Antibody Fv design against an acyl carrier protein

The target is an acyl carrier protein from Actinomycetes: MNTHDSSLGDGTGGGRPTAEEIQRFLAEHVSGMAGLPVGQVDVSAPIASFGIDSVHAIELVVTMEEWLGIPLPDNLPWSHPTIEMIAKELGTGEPPSEMSA

The starting Fv, with heavy (H:) and light (L:) chains each numbered sequentially: VH: EVQLVQSGAEVKKPGESLKISCKGSGYTFTKYSIGWVRQMPGKGLEWMGIILRVRYAARYSPSFQGQVTISADKSITTAYLQWSSLKASDTAMYYCARIDTRRGTLSLYWGQGTLVTVSS VL: DIVMTQTPLSSPVTLGQPASISCRSSQSLFYEGLGNHLSWLQQRPGQPPRLLIYKASNRLSGVPDRFSGSGAGTDFTLKISRVEAEDVGVYYCMQTLQVPWTFGGGTKVEIK

A model of the two together, with the target as the first chain:
């Protein structure tokens, strides 16, 4: 067992949330905007189907920018119209099956 | 009664700074976003940007990004539009508007406008 | 940005006669579940703009029923069935589908 590789840890501080964490965050905020229980927010449905308009969509982007600490494109809810799609676009980690399967 | 009262007309020279205001009353200021619209003499309307009720984040139309600063001070229920260095092409009427899009509707309340004249 | 094109630029109208204003967008303003994100504003001489119609056809409270909006997708129309003296001004379409919101170039309605 080799423990000599501990020097590689200093460049990998806290990262962005995972796609799953982003999905939960978005579902909670969309539920609040739509006035629905979070369990009724279908993450695969278009966000607009919950009554989220252009100003609400920008507010959602702003909320995510603050949480993630990075700038996001304002058109994100239109280019990725579901919670699931936004979470995949922004989540950390590489999809390992695409590299070798 | 919802009111947006803007600061008075301004006559300025190129290179001067300016901050104009839009004071809201008759409603809960923090529940609504405020937009700014430019109307150049004899021309149509142009959205400049918005100060969102969420985090008081400002968003700008691309042609105004970097040209103006939009801000708000909730303690005095006032939104602002600011230039660090005016140009003659900034001569225009400037309107603020309270934006409400809740429940799938649209409502806009407008200020009376602030005429800004920039000339040598 | 979504480009909005209005025609005509000027619409001189005899009192009591209809006026019709066209607005075209560079992309569809329809979003399933929310409708067509097109609004109409009126600006009387020397006054700030005033919202008349949102979502293509929904008249705001206090707007006379001689104003009507129609259309879908990229093509929209504002009609004034019988123009009155108080209707003189410039009319703008405005898209609210995406920020930045954008206006058409305006149509001046005037009495001839």
């Amino acid at each position: 067992m080799n423990t000599h590789d501990s020097s590689l840890g200093d460049g990998t501080g806290g990262g962005r949330p995972t796609a799953e964490e982003i999905q939960r965050f978005l579902a909670e905020h969309v539920s609040g905007m739509a006035g629905l229980p979070v369990g009724q927010v279908d993450v695969s449905a278009p966000i607009a189907s919950f009554g989220i308009d252009s100003v609400h969509a920008i507010e959602l982007v702003v909320t995510m920018e603050e949480w993630l600490g990075i700038p996001l494109p304002d058109n994100l809810p239109w280019s990725h119209p579901t919670i699931e799609m936004i979470a995949k676009e922004l989540g950390t980690g590489e999809p390992p099956s695409e590299m070798s399967a | 009664e919802v009111q947006l009262v803007q600061s008075g007309a301004e006559v300025k020279k190129p290179g001067e700074s300016l901050k104009i205001s839009c004071k809201g009353s008759g409603y809960t200021f923090t529940k609504y976003s405020i937009g700014w619209v430019r109307q150049m003499p004899g021309k149509g309307l142009e959205w400049m940007g918005i100060i969102l009720r969420v985090r008081y984040a400002a968003r700008y139309s691309p042609s105004f990004q970097g040209q103006v600063t939009i801000s708000a001070d909730k303690s005095i229920t006032t939104a602002y539009l600011q230039w660090s260095s005016l140009k003659a092409s900034d001569t225009a009427m400037y309107y603020c508007a309270r934006i409400d899009t809740r429940r799938g509707t649209l409502s806009l309340y407008w200020g009376q406008g602030t005429l800004v004249t920039v000339s040598s | 940005d979504i480009v909005m094109t209005q025609t005509p630029l000027s619409s001189p109208v005899t009192l009591g006669q209809p006026a019709s204003i066209s607005c075209r967008s560079s992309q569809s303003l329809f979003y399933e579940g929310l409708g067509n994100h097109l609004s109409w504003l009126q600006q009387r001489p020397g006054q700030p703009p005033r919202l008349l119609i949102y979502k293509a056809s929904n008249r705001l409270s206090g707007v006379p029923d001689r104003f009507s909006g129609s259309g879908a997708g990229t093509d929209f129309t504002l009609k004034i069935s019988r123009v009155e003296a108080e209707d003189v001004g410039v009319y703008y379409c405005m898209q609210t589908l995406q920020v930045p919101w954008t206006f058409g170039g305006g149509t001046k309605v005037e009495i001839k």

All structures and binding changes here are computed predictions, unconfirmed by measurement.

Could you tell me whether asparagine in place of H:Arg55, with lysine in place of H:Arg59, improves predicted affinity for the target?

Prediction: No, modelled affinity drops, and the starting design remains the current lead. In CDR-H2, H:Arg55 lies against target Val62 and forms a salt bridge with Glu66, while H:Arg59 pairs with target Glu65 and Asp74. The variant cannot be placed reliably. Weaker charge pairing is a plausible cause, though neither swap can be blamed individually.

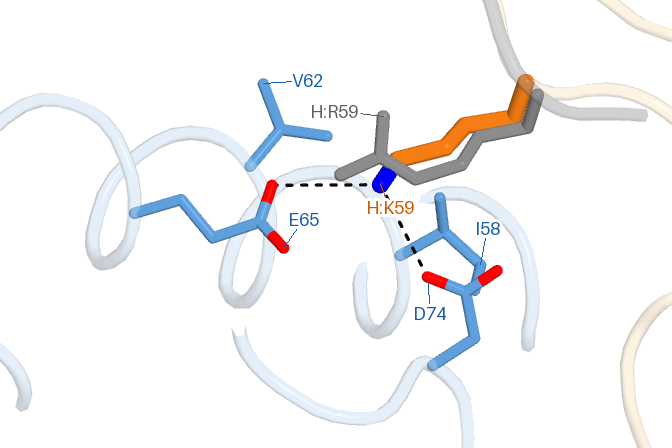
Lysine (orange) in place of H:Arg59 (gray), with target Ile58, Val62, Glu65 and Asp74 in blue. Only one of the repeated predictions is pictured each time, with dashes for its possible hydrogen bonds; the discussion ignores those that don't recur across predictions.

If the binder carried lysines in place of H:Arg53 and H:Arg55, would its predicted binding get stronger?

Prediction: No, binding is expected to stay about the same, so the lead stands. Both CDR-H2 lysines reproduce the arginines' packing and their salt bridges to target Glu59 and Glu66. A few contacts appear elsewhere without evident benefit. Positive charge on a long side chain seems to suffice here.

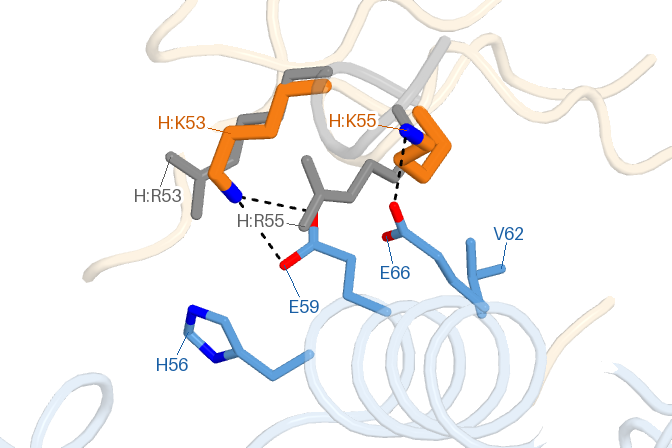
Lysines in place of H:Arg53 and H:Arg55, with target His56, Glu59, Val62 and Glu66.

Compare a variant carrying arginine in place of H:Ser33 with the current lead: which is predicted to bind more tightly?

Prediction: The current lead, by a wide margin. This CDR-H1 serine only grazes target Glu59, and the arginine variant has no dependable modelled arrangement. Despite the nearby acid, there may be too little room for so large a residue.

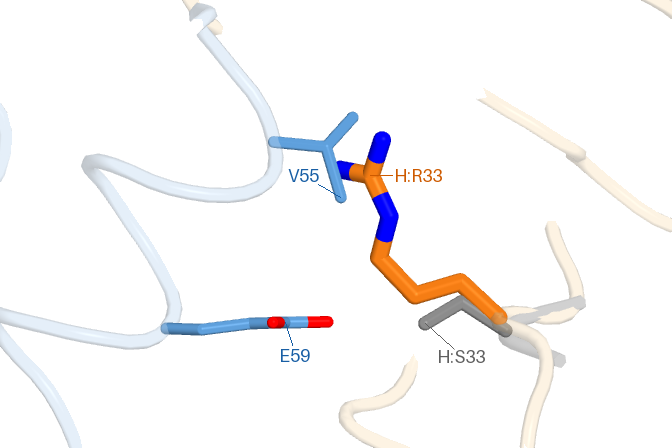
Arginine in place of H:Ser33, overlaid on the earlier design's pose, with target Val55 and Glu59.

Does asparagine in place of H:Arg53, together with tyrosine in place of H:Arg59, improve predicted affinity?

Prediction: No, computed affinity drops sharply, and both swaps are discarded. Neutral side chains cannot replace the arginines' salt bridges to target Glu59, Glu65 and Asp74. That probably explains the loss, although the variant's own contacts are uncertain.

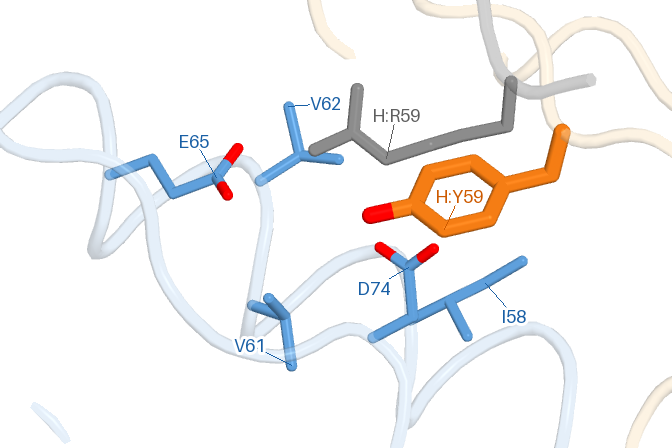
Tyrosine in place of H:Arg59, with target Ile58, Val61, Val62, Glu65 and Asp74.

With glycine in place of H:Arg55 and proline in place of H:Thr101, would modelled binding get stronger?

Prediction: No, it is expected to weaken greatly, leaving the lead unchanged. No trustworthy complex emerges. Glycine removes the side chain that meets target Val62 and Glu66, while proline lacks the hydroxyl of the CDR-H3 threonine, which hydrogen-bonds to target Asp53. Either swap could also reshape its loop.

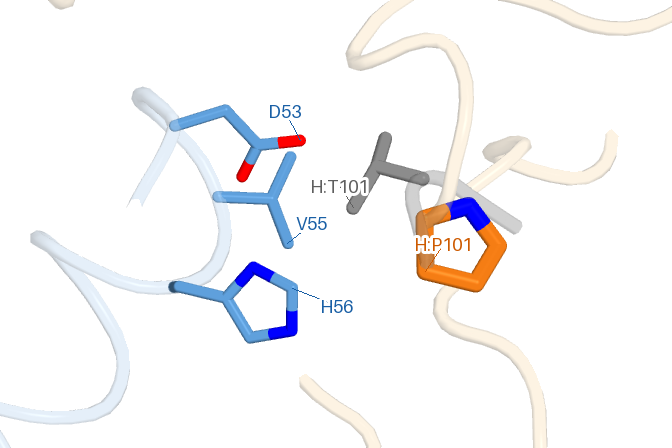
Proline in place of H:Thr101, with target Asp53, Val55 and His56.

Which is predicted to bind more tightly, the current lead or a variant with tyrosine in place of L:Gly33?

Prediction: The tyrosine variant, which becomes the current lead. Glycine at this CDR-L1 position makes no lasting contact, whereas tyrosine rests across target Pro46, Ala48 and Ser49. A broad ring likely suits this patch of small side chains. Elsewhere, L:Leu34 reaches target Ile52, L:His37 hydrogen-bonds to Asp53, and H:Thr101 meets His56.

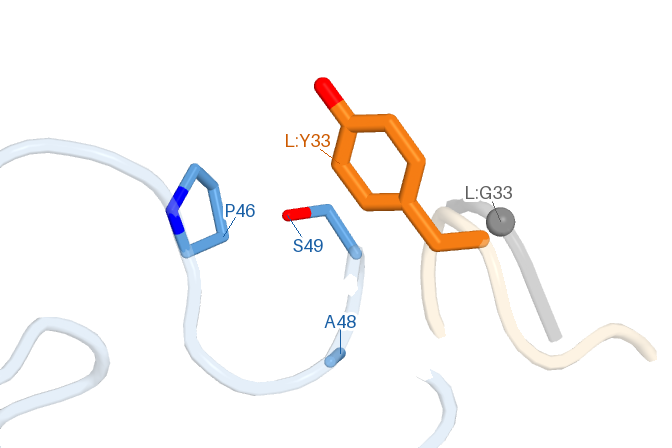
Tyrosine in place of L:Gly33, with target Pro46, Ala48 and Ser49.

Could you tell me whether aspartate in place of H:Lys31 improves predicted affinity?

Prediction: No, modelled affinity is steady, and lysine stays. Neither residue engages the target consistently from this CDR-H1 position, which may be why reversing the charge matters little. L:Leu34 loses touch with target Ile52 at no apparent cost.

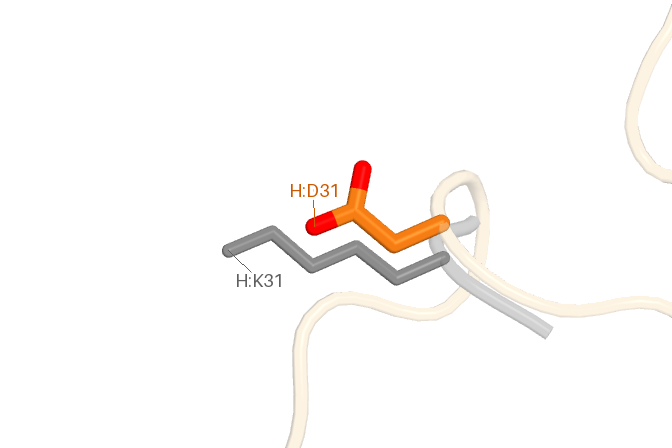
Aspartate in place of H:Lys31, with no target residue near enough to draw.

If the binder carried threonine in place of H:Ser33, would its predicted binding strengthen?

Prediction: No, computed binding stays about the same, so serine is retained. Threonine adds a hydrogen bond to target Glu59 and leans on Val55, but H:Ile50 loses its own Val55 contact. The gain and loss may cancel at a site that seems to accept small residues.

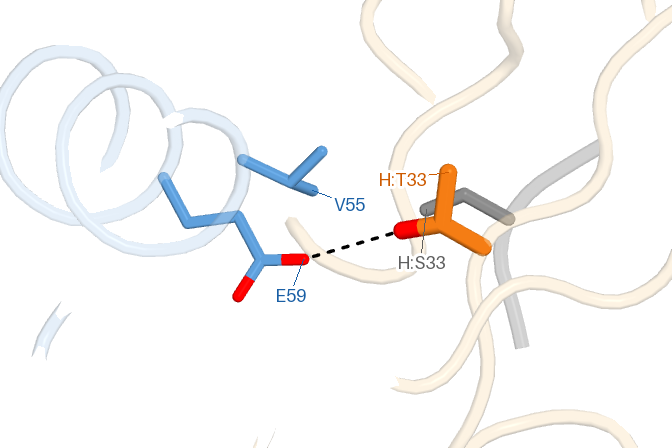
Threonine in place of H:Ser33, with target Val55 and Glu59.

Compare serine in place of H:Arg102 with the current lead: which gives tighter predicted binding?

Prediction: Neither; they look equivalent, and the lead is kept. The CDR-H3 arginine has no persistent partner, and serine merely brushes target His56. Unlike the salt-bridging arginines of CDR-H2, this one appears to contribute little.

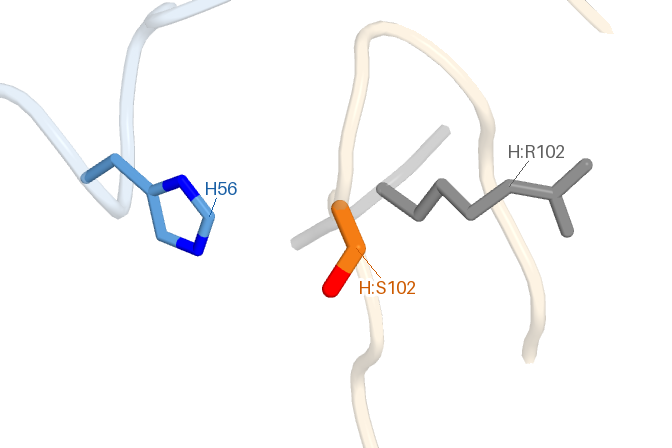
Serine in place of H:Arg102, with target His56.

Does phenylalanine in place of L:Tyr33, along with isoleucine in place of L:Leu34, improve predicted affinity?

Prediction: No, modelled affinity drops, and neither swap is kept. Phenylalanine holds target Pro46 and Ser49 but misses Ala48. Leucine covers target Ala48, Gly51, Ile52 and Asp53, whereas isoleucine reaches only Ala48. Target Asp53 also loses its hydrogen bond with L:His37 and its salt bridge with L:Lys55. The missing hydroxyl, the altered branching or both could be responsible.

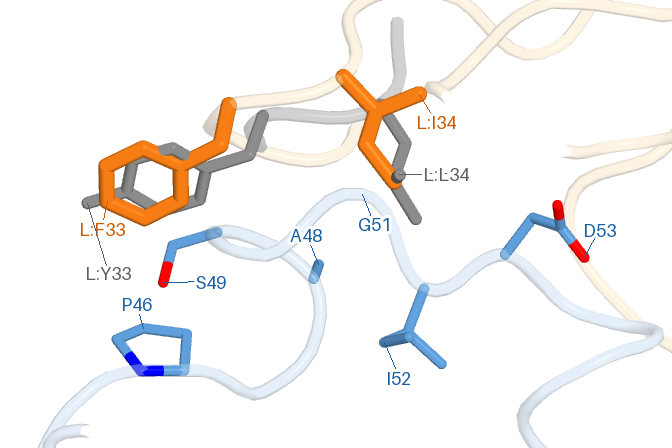
Phenylalanine in place of L:Tyr33 and isoleucine in place of L:Leu34, with target Pro46, Ala48, Ser49, Gly51, Ile52 and Asp53.

Would predicted binding get stronger with asparagine in place of L:Leu34?

Prediction: No, it is expected to weaken instead, so leucine stays. Asparagine hydrogen-bonds to the backbone of target Ile52 but gives up leucine's packing. Other contacts go too, including L:Tyr33 with target Pro46 and L:His37 with Asp53. A polar link apparently cannot make up for leucine's shape and nonpolar surface.

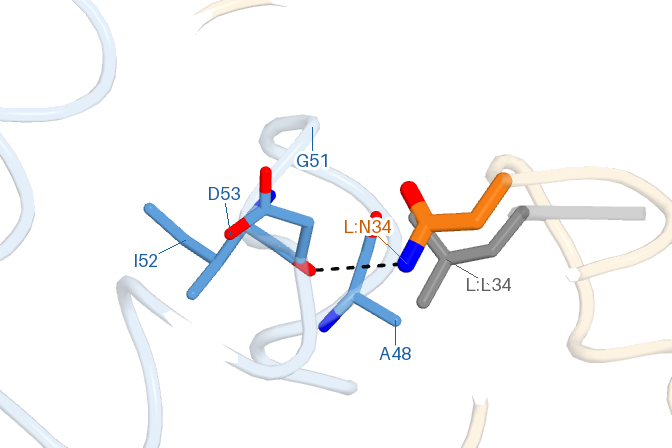
Asparagine in place of L:Leu34, with target Ala48, Gly51, Ile52 and Asp53.

Between the current lead and a variant with leucine in place of L:Tyr33, which is predicted to bind more tightly?

Prediction: The current lead, by far. Leucine still touches target Pro46 and Ser49 but loses Ala48, and L:Leu34 slips off Ile52. Hydrophobicity alone seems a poor substitute for the flat ring, though these modest contact changes do not fully explain so large a drop.

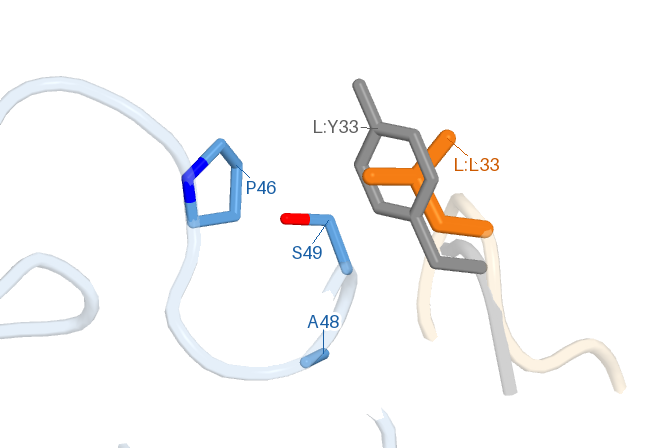
Leucine in place of L:Tyr33, with target Pro46, Ala48 and Ser49.

Could you tell me whether lysine in place of L:His37, with valine in place of L:Gln98, improves predicted affinity?

Prediction: Yes, computed affinity improves, and both swaps join the current lead. In CDR-L1, lysine turns histidine's hydrogen bond with target Asp53 into a salt bridge, while L:Lys55 gives up its own bridge to that acid. In CDR-L3, valine skims target Ser54, where the previous lead's glutamine has no stable contact. Packing shifts elsewhere, with L:Leu34 trading target Ile52 for Trp78 and L:Val99 gaining Ser54. The new charge pair is a plausible cause, but this round does not separate the swaps.

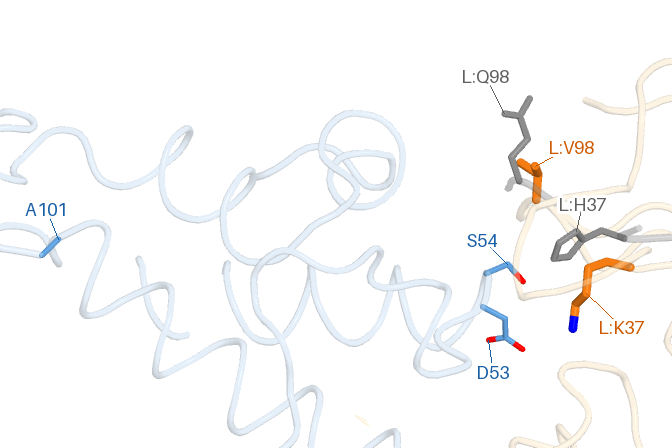
Lysine in place of L:His37 and valine in place of L:Gln98, with target Asp53 and Ser54.

If the binder carried threonine in place of L:Tyr33, would its modelled binding get stronger?

Prediction: No, it is expected to weaken greatly, and tyrosine remains. Threonine touches target Ser49 and hydrogen-bonds to the Ala48 backbone but no longer reaches Pro46. The binder shifts, separating H:Ile50 from target Val55, L:Tyr31 from Trp78 and L:Leu34 from Asp53. Threonine is probably too short to span the patch.

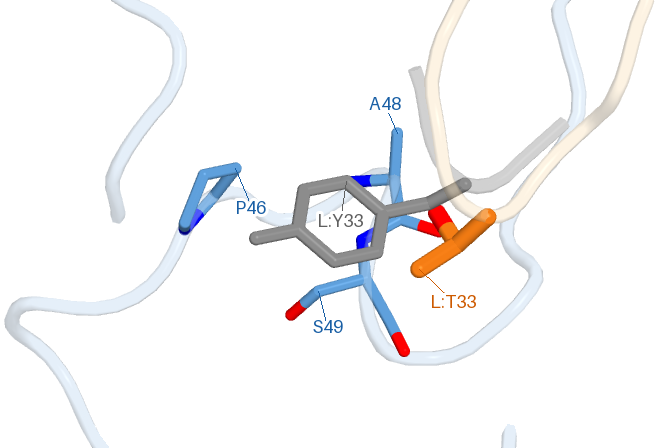
Threonine in place of L:Tyr33, with target Pro46, Ala48 and Ser49.

Compare the current lead with a variant carrying leucine in place of H:Thr101 and histidine in place of L:Leu97: which is predicted to bind more tightly?

Prediction: The current lead, by a large margin. In it, H:Thr101 only lightly touches target Asp53 and His56, as L:Leu97 in CDR-L3 does Ser54 and Trp78. Such faint contacts do not explain the loss, and the variant's placement is unreliable. Crowding or altered loop shape is possible.

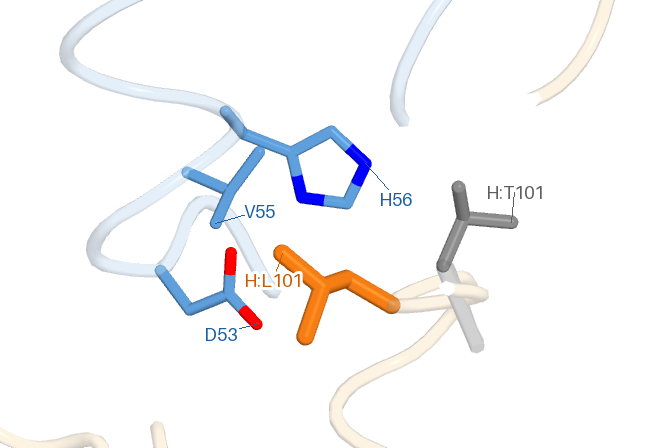
Leucine in place of H:Thr101, overlaid on the earlier design's pose, with target Asp53, Val55 and His56.

The best design overall carries tyrosine in place of L:Gly33, lysine in place of L:His37 and valine in place of L:Gln98. It is predicted to bind far better than the start, with moderate confidence in its modelled interface.

Its sequence is: VH: EVQLVQSGAEVKKPGESLKISCKGSGYTFTKYSIGWVRQMPGKGLEWMGIILRVRYAARYSPSFQGQVTISADKSITTAYLQWSSLKASDTAMYYCARIDTRRGTLSLYWGQGTLVTVSS VL: DIVMTQTPLSSPVTLGQPASISCRSSQSLFYEYLGNKLSWLQQRPGQPPRLLIYKASNRLSGVPDRFSGSGAGTDFTLKISRVEAEDVGVYYCMQTLVVPWTFGGGTKVEIK

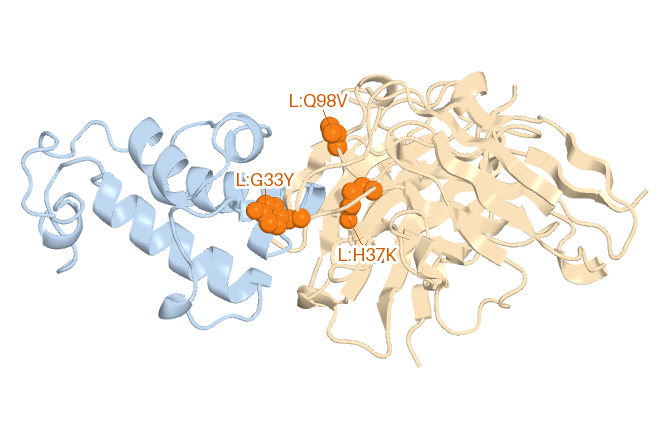
The whole final complex, with the target pale blue, the binder pale orange and the side chains that differ from the start as orange spheres.

Against this target, the predictions favor long, positive side chains placed opposite its acids: H:Arg53 at Glu59, H:Arg55 at Glu66, H:Arg59 at Glu65 and Asp74, and probably L:Lys37 at Asp53. Lysine serves about equally well at the first two positions. They also favor the aromatic L:Tyr33 across target Pro46, Ala48 and Ser49, with the nonpolar L:Leu34 beside it. The rest of the modelled interface, untested by swaps, includes H:Ile50 and L:Trp101 on target Val55, H:Val54 and H:Ala57 on Val62, L:Val99 on Ile58, L:Tyr31 on Trp78, and hydrogen bonds from L:Thr96 and L:Trp101 to Ser54.

The predictions argue against a bulky residue in place of H:Ser33, a nonaromatic one in place of L:Tyr33 and a polar one in place of L:Leu34. On the less direct evidence of paired swaps, they also favor preserving the CDR-H2 charges and leaving H:Thr101 and L:Leu97 as they are.